Side-chain replacements in a minibinder for a putative adenylate kinase

The target is a putative adenylate kinase: MLIAITGTPGTGKTSVCKSKALGLEYVVVDMNRVIENQGFYTGIDRKRGCLIADLDKLEEYVRQKEQKLLVIESHLAHLLNPNVTIVLRANPAVLTERLKQKGFPAQKIRENVEAETLDVILVEAVELCETVYEVDTSGKRVEEVAAVVREIIDAEIEVEEESERKKALRARYKPGSVDWTT

The starting binder is: LRRLIKKYLYKYVSIQREILADGSLSSAEKDEALEAAIEAVVEEFREETGGNDEAAQFFFDILMGFYLRVQ

The predicted pose of the binder on its target:
């Protein structure tokens, strides 16, 4: 089973995946780190100063993993055809402040905040993936968000096809429960 | 304007899904096809806005800045 934790840069994907509240029984792949360290890119976007990921190499890398359960985290993770996708969301004002604290250039902050406002990652996840959860991280501690993510993962790995736990969580975190367009 | 951007975002992602599912394409061919799809979708958006070049450039930069870009 492949689980993607995705979201706009600054929504807390890495912090959640490093949190002890997520648990140690999950193998978590930092996809951006793998791209950099393994050379899984087709080129460089010189205008933006970033690597262009090689999805075929990433898909093969993930396929070769022996784990029964694998978690991948990246704003690109939902492009790898995961069984379950968890989209982290952050209020644009909260996201702006987090990205400033991380030292992002002003132009990158504007691009990421506008992309979050326009639901870019969520729209991609909903259109590309079968099982999608949407989790608002605004005003929540990292440990609190990690506990929600763990609860979702624990429910989705249950063999029971029509688990009441799965149904309840899929309804509670259904895409469209967060709206920044006010 | 935001509602119109979302309309064309959905259109782009539908095309993206088809390209990504095409097993006959390499990663480089997929990237090229998706760049062409972005250009085509953004041009349709620009035409519907009556030639709003600034909005079209904004939409283009968002799509190009996110697809496969390591941040």
């Amino acid at each position: 089973m492949l689980i993607a934790i995705t979201g706009t840069p600054g929504t807390g994907k890495t912090s959640v995946c490093k949190s002890k509240a997520l648990g140690l029984e999950y193998v978590v792949v930092d996809m951006n780190r793998v791209i950099e360290n393994q050379g899984f890119y087709t080129g460089i976007d010189r205008k933006r100063g970033c690597l262009i990921a090689d999805l075929d190499k990433l898909e093969e890398y993930v396929r070769q993993k022996e784990q029964k359960l694998l978690v991948i985290e990246s704003h690109l993770a939902h492009l790898l055809n995961p069984n379950v996708t968890i989209v982290l969301r952050a209020n644009p004002a909260v996201l702006t402040e987090r990205l400033k604290q991380k030292g992002f250039p002003a132009q990158k902050i504007r691009e990421n905040v506008e992309a979050e406002t326009l639901d870019v990652i969520l729209v991609e996840a909903v259109e590309l993936c079968e099982t999608v959860y949407e989790v608002d991280t605004s005003g929540k501690r990292v440990e609190e968000v990690a506990a929600v993510v763990r609860e979702i993962i624990d429910a989705e790995i249950e063999v029971e096809e029509e688990s009441e736990r799965k149904k309840a969580l899929r309804a509670r975190y259904k895409p469209g429960s967060v709206d920044w367009t006010t | 304007l935001r509602r119109l951007i979302k309309k064309y975002l959905y259109k782009y992602v539908s095309i993206q899904r088809e390209i990504l599912a095409d097993g006959s394409l390499s990663s480089a061919e997929k990237d090229e096809a998706l760049e062409a799809a972005i250009e085509a979708v953004v041009e349709e958006f620009r035409e519907e806005t009556g030639g709003n070049d600034e909005a079209a450039q904004f939409f283009f930069d968002i799509l190009m800045g996110f697809y496969l870009r390591v941040q």

Every structure and effect described here comes from computational prediction rather than measurement.

1. Problem: How does the replacement D31N rate as a modification to the binder? Solution: Neutral, most likely, for predicted binding. Aspartate and asparagine alike only graze the target's I52 from helix 2, so the charge seems to matter little. The starting design remains the incumbent, the best so far.

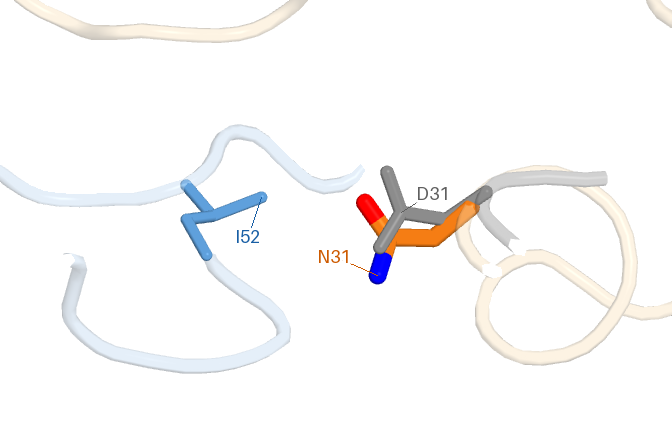
D31N beside target I52, with the old side chain gray, the new one orange and the target residue blue. In every panel, a dashed line is a polar contact in that particular model; the text goes by what most predictions agree on, which may be fewer bonds.

2. Problem: Is I5K with S14P deleterious to binding of the target? Solution: No; the pair is predicted to be advantageous. In helix 1, K5 keeps isoleucine's packing against target L118 and adds a salt bridge to target E114, as suits a hydrocarbon stem with a positive tip. P14 just brushes target E127, where serine has no lasting contact. The bridge is a plausible cause, but neither replacement is tested alone. Both pass into the new incumbent.

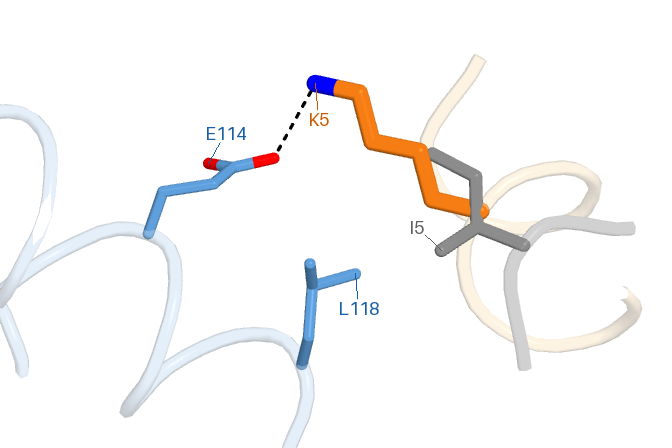
I5K with target E114 and L118.

3. Problem: Does I62H with F66I do anything to binding at all? Solution: Yes, it greatly weakens predicted binding. In helix 3, F66 lies against target T8, P9, A115 and I121, whereas I66 keeps only A115. H62 retains isoleucine's neighbours, target E111, E114 and A115, but is more polar. Losing the ring's broad packing probably hurts, though histidine may share the blame.

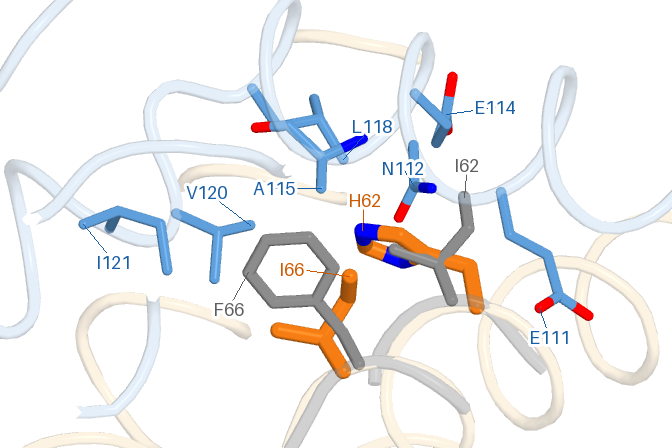
F66I and I62H with target E111, E114, A115, I121 and their neighbours.

4. Problem: How does Q16K rate as a modification? Solution: Most likely neutral, by prediction. The helix 1 glutamine hydrogen-bonds to target E124, and lysine forms a salt bridge instead. Either seems an adequate partner for the carboxylate, and the incumbent stays.

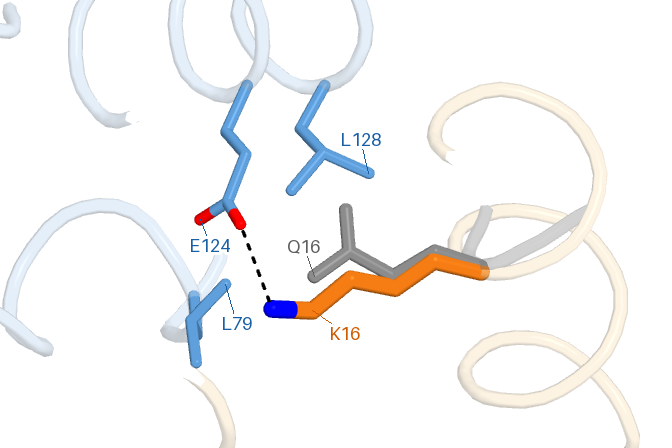
Q16K with target L79, E124 and L128.

5. Problem: Is Y10N deleterious to binding? Solution: No, it is modelled as neutral. Y10 in helix 1 rests on target V123, which the shorter asparagine scarcely reaches. This aromatic contact appears dispensable.

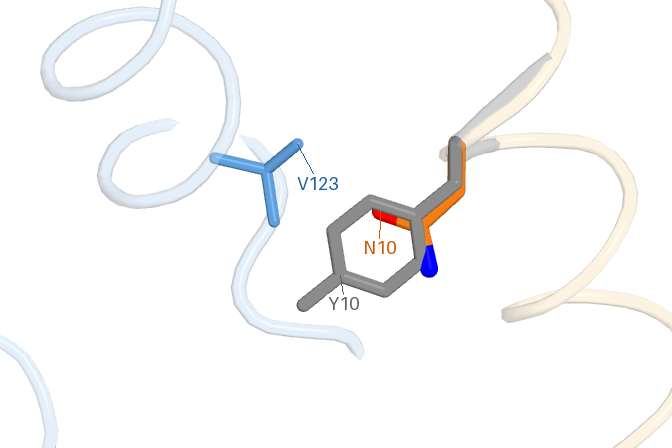
Y10N with target V123.

6. Problem: Does L9E with F66Y do anything to binding? Solution: Yes, it weakens computed binding. E9 in helix 1 still meets target V120 and V123, but brings a charge to a greasy surface suited to leucine. Y66 keeps phenylalanine's contacts, adding packing on target V120 and a hydrogen bond to target N112. Shielding the new carboxylate from water may be the cost, though this variant cannot separate the replacements.

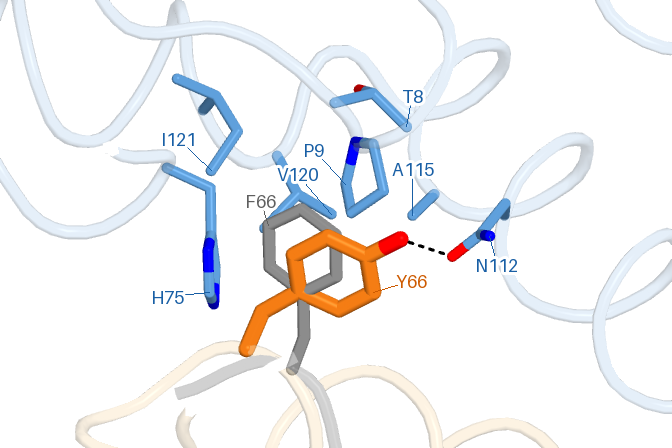
F66Y with target T8, P9, H75, N112, A115, V120 and I121.

7. Problem: How does F58D with I62R rate? Solution: Very harmful, most likely, to predicted binding. In helix 3, F58 covers target R110, E111 and E114, while D58 gives up that packing and sets a negative charge near E114. R62 gains a salt bridge to target E114 but loses isoleucine's contact with target A115. Lost packing and repulsion may together outweigh the bridge.

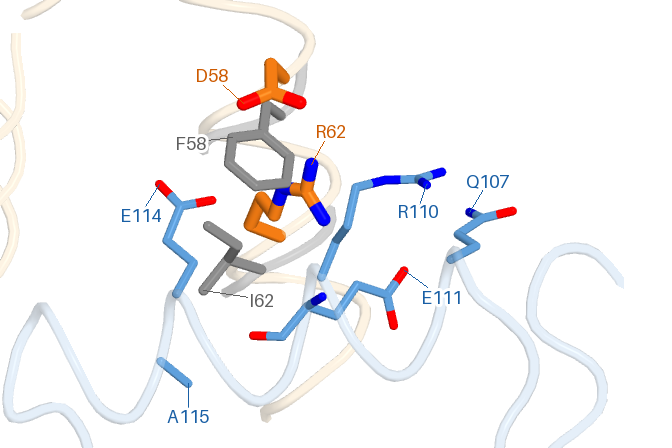
I62R and F58D with target Q107, R110, E111, E114 and A115.

8. Problem: Is Q57I with F60L deleterious? Solution: No, the predicted effect is neutral. Both lie in helix 3, at the fringe of the interface. Q57 skims target K47 and I57 has no steady partner, while either side chain at binder position 60 only brushes target R48. There seems little to gain or lose.

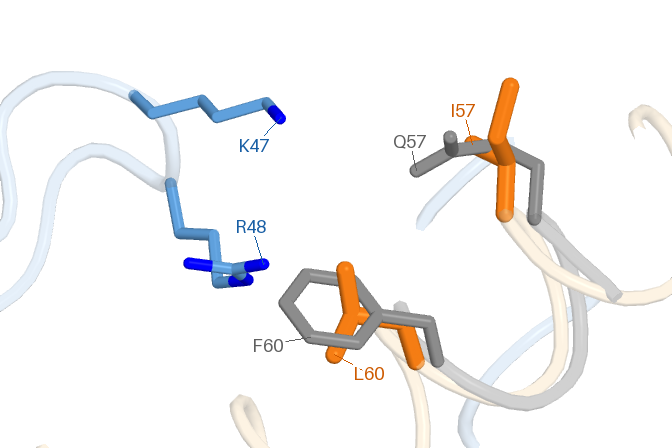
F60L and Q57I with target K47 and R48.

9. Problem: Does V13A with F58E do anything to binding at all? Solution: Not really, it is computed to be neutral. In helix 1, A13 keeps target E127 but loses valine's reach to V123 and E124. E58 holds none of phenylalanine's contacts. The ring thus looks expendable, which casts suspicion on I62R in variant 7, although aspartate's closeness to target E114 may also matter there.

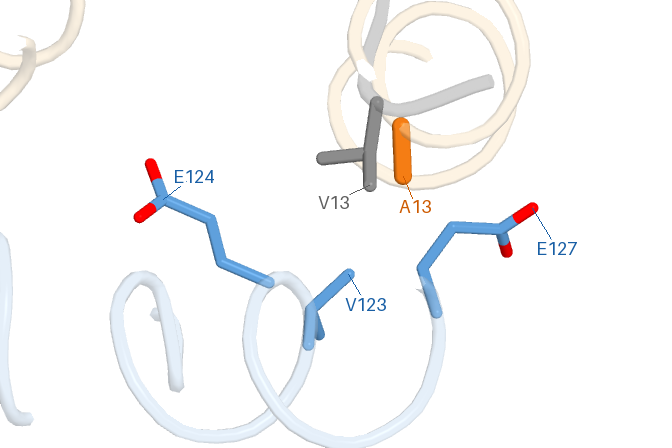
V13A with target V123, E124 and E127.

10. Problem: How does Y67A rate as a modification? Solution: Beneficial, most likely, to predicted binding. Y67, in the binder's terminal loop, leans on target L79, whereas alanine makes no steady contact. Elsewhere, binder F66 gains target H75, and binder S27 trades some hydrogen bonding for packing on target L55 and D56. Less bulk may let the binder settle differently, but the contacts do not clearly explain the gain. This variant becomes the incumbent.

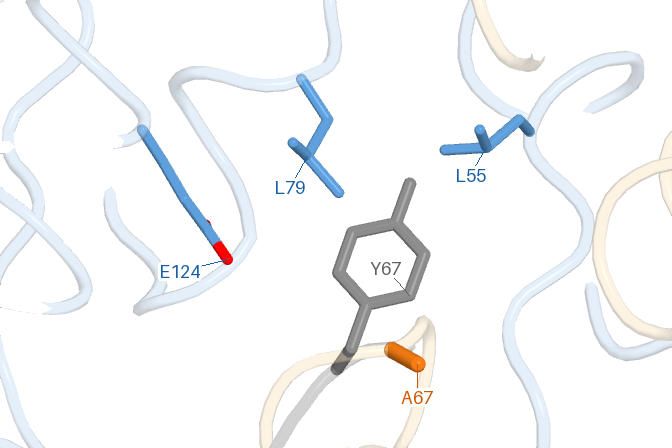
Y67A with target L55, L79 and E124.

11. Problem: Is R2Y with Q16R deleterious to binding? Solution: No, it is expected to be neutral. In helix 1, Y2 keeps arginine's packing on target T117 and L118 but forfeits its salt bridge to E114. R16 turns a hydrogen bond with target E124 into a salt bridge. The changes may cancel, or each may be unimportant.

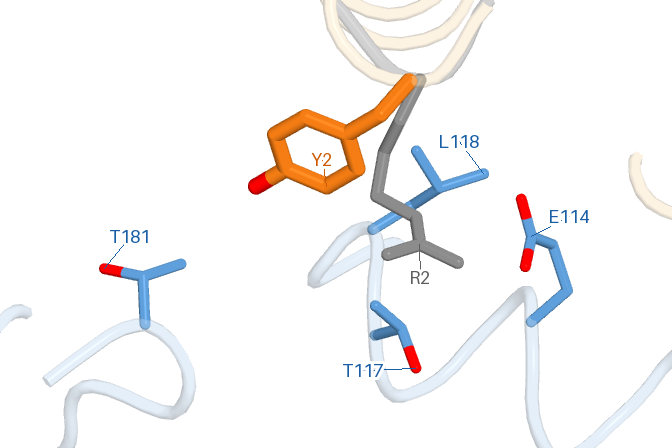
R2Y with target E114, T117, L118 and T181.

12. Problem: Does K6F with A28H do anything to binding? Solution: Not really, according to the prediction. F6 in helix 1 loses lysine's salt bridge to target D119, stays on target L118 and reaches target T181. H28 in helix 2 touches target T42, as alanine does. New packing may make up for the missing bridge.

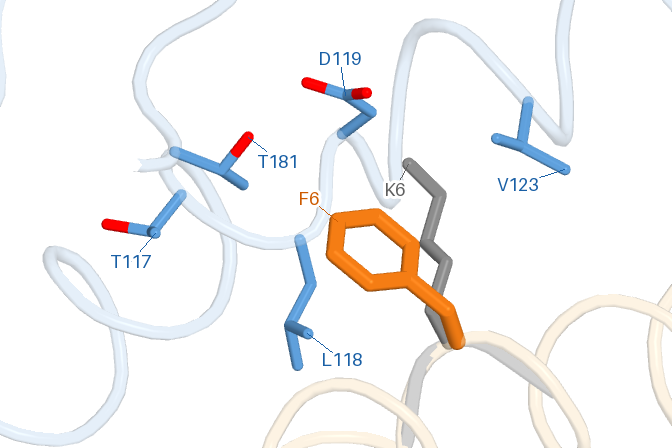
K6F with target T117, L118, D119, V123 and T181.

13. Problem: How does F66Y rate on its own? Solution: Most likely neutral for modelled binding. Tyrosine keeps the ring's packing except against target T8, and its hydroxyl bonds to target N112. Either ring seems to fit. That points to L9E as the liability in variant 6, with the caution that the incumbent now also carries Y67A.

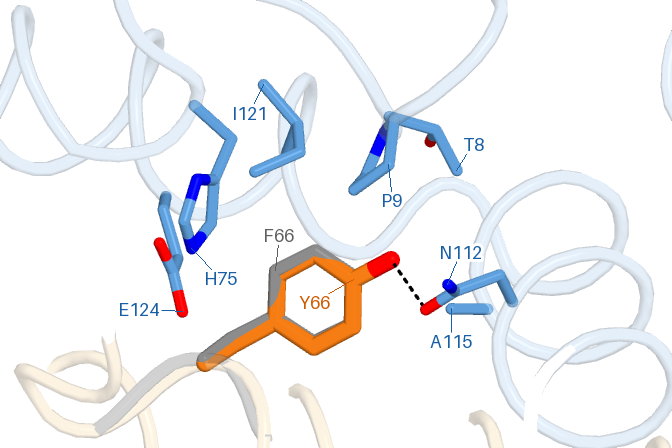
F66Y with target T8, P9, H75, N112, A115, I121 and E124.

14. Problem: Is S27T with F60Y deleterious? Solution: No, it is predicted to be neutral. Threonine preserves serine's hydroxyl in helix 2 and its hydrogen bond to the backbone of target L55, while bonding further to target D56 and touching T42. Y60, like phenylalanine, hardly meets target R48. These conservative replacements appear to do much the same job as the originals.

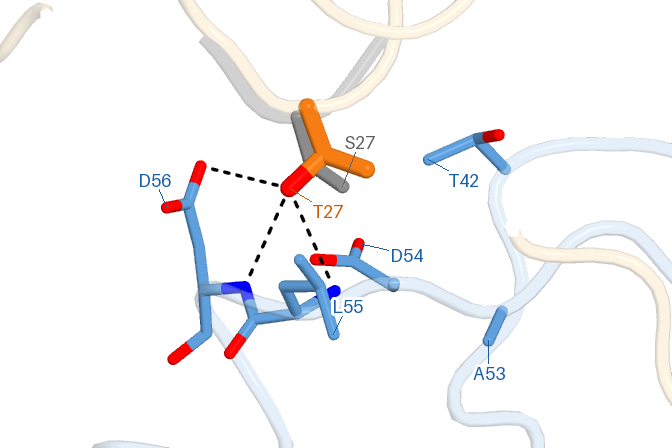
S27T with target T42, A53, D54, L55 and D56.

15. Problem: Does L20F with S27N do anything to binding at all? Solution: Not really, the computed effect is neutral. In helix 1, F20 exchanges leucine's contact with target L128 for target L55 and L79, another hydrophobic surface. N27 hydrogen-bonds to the target backbone at A53 and L55, letting go of D56. Each seems a roughly even trade.

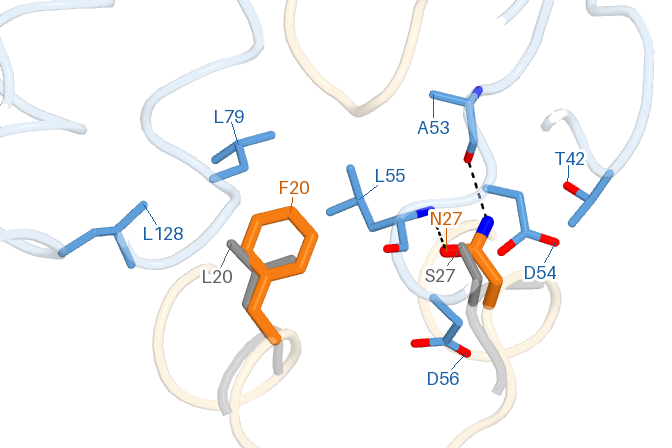
S27N and L20F with target T42, A53, D54, L55, D56, L79 and L128.

16. Problem: How does L68K rate as a modification? Solution: Neutral, most likely, in the prediction. This loop residue keeps its backbone hydrogen bond to target A53 and its packing on target L55. The bond involves no side chain, and lysine's stem can apparently stand in for leucine.

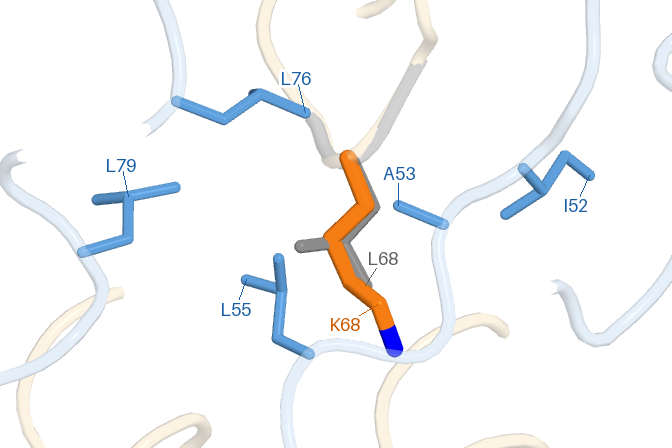
L68K with target I52, A53, L55, L76 and L79.

17. Problem: Is Q71T deleterious to binding of the target? Solution: No, it is modelled as neutral. The binder's terminal glutamine lies against target P9, H75 and K108 and hydrogen-bonds to N112. The shorter threonine abandons these and bonds through its backbone to target N32. The chain end seems able to rest in either place.

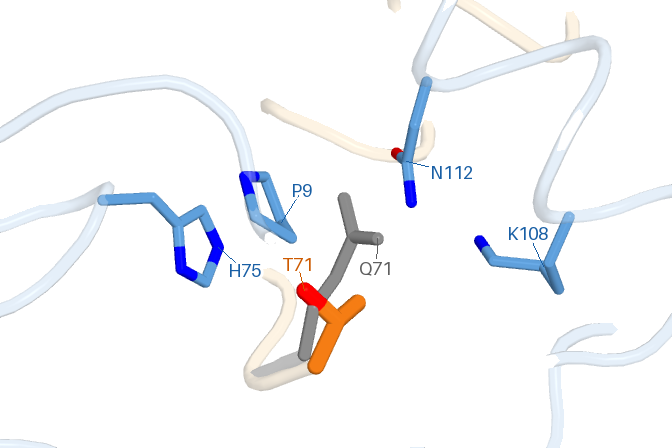
Q71T with target P9, H75, K108 and N112.

The best design overall is variant 10, which carries I5K, S14P and Y67A. It is predicted to bind far better than the start, and its interface is modelled with confidence.

Its sequence is: LRRLKKKYLYKYVPIQREILADGSLSSAEKDEALEAAIEAVVEEFREETGGNDEAAQFFFDILMGFALRVQ

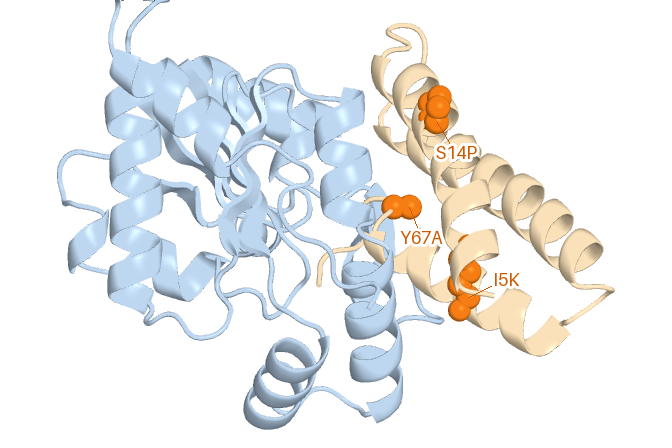
The whole final complex, with the target pale blue, the binder pale orange and the side chains that differ from the start as orange spheres.

What, then, does this target want from a binder? In helix 3, the predictions favor an aromatic ring at position 66, phenylalanine or tyrosine, against target P9, H75, A115 and I121, with a hydrophobic isoleucine at 62 beside target A115. The large losses all involve one or both positions, though always in paired replacements. In helix 1 they favor leucine at 9 against target V120 and V123, and lysine at 5 spanning target L118 and E114, tested only together with proline at 14.

In the terminal loop, the predictions prefer a small alanine to tyrosine at 67. Beyond it, binder residues 68 and 70 pair with the backbone of target A53 and L51, and binder R69 forms a salt bridge to target D45, although 69 and 70 are never varied. Binder position 27 accepts serine, threonine or asparagine, each able to hydrogen-bond to the target backbone.

The predictions argue against charged or polar side chains at binder positions 9 and 62, against removing the ring at 66, and possibly against aspartate at 58. Extra polar contacts alone promise little, so they favor preserving the central hydrophobic packing first.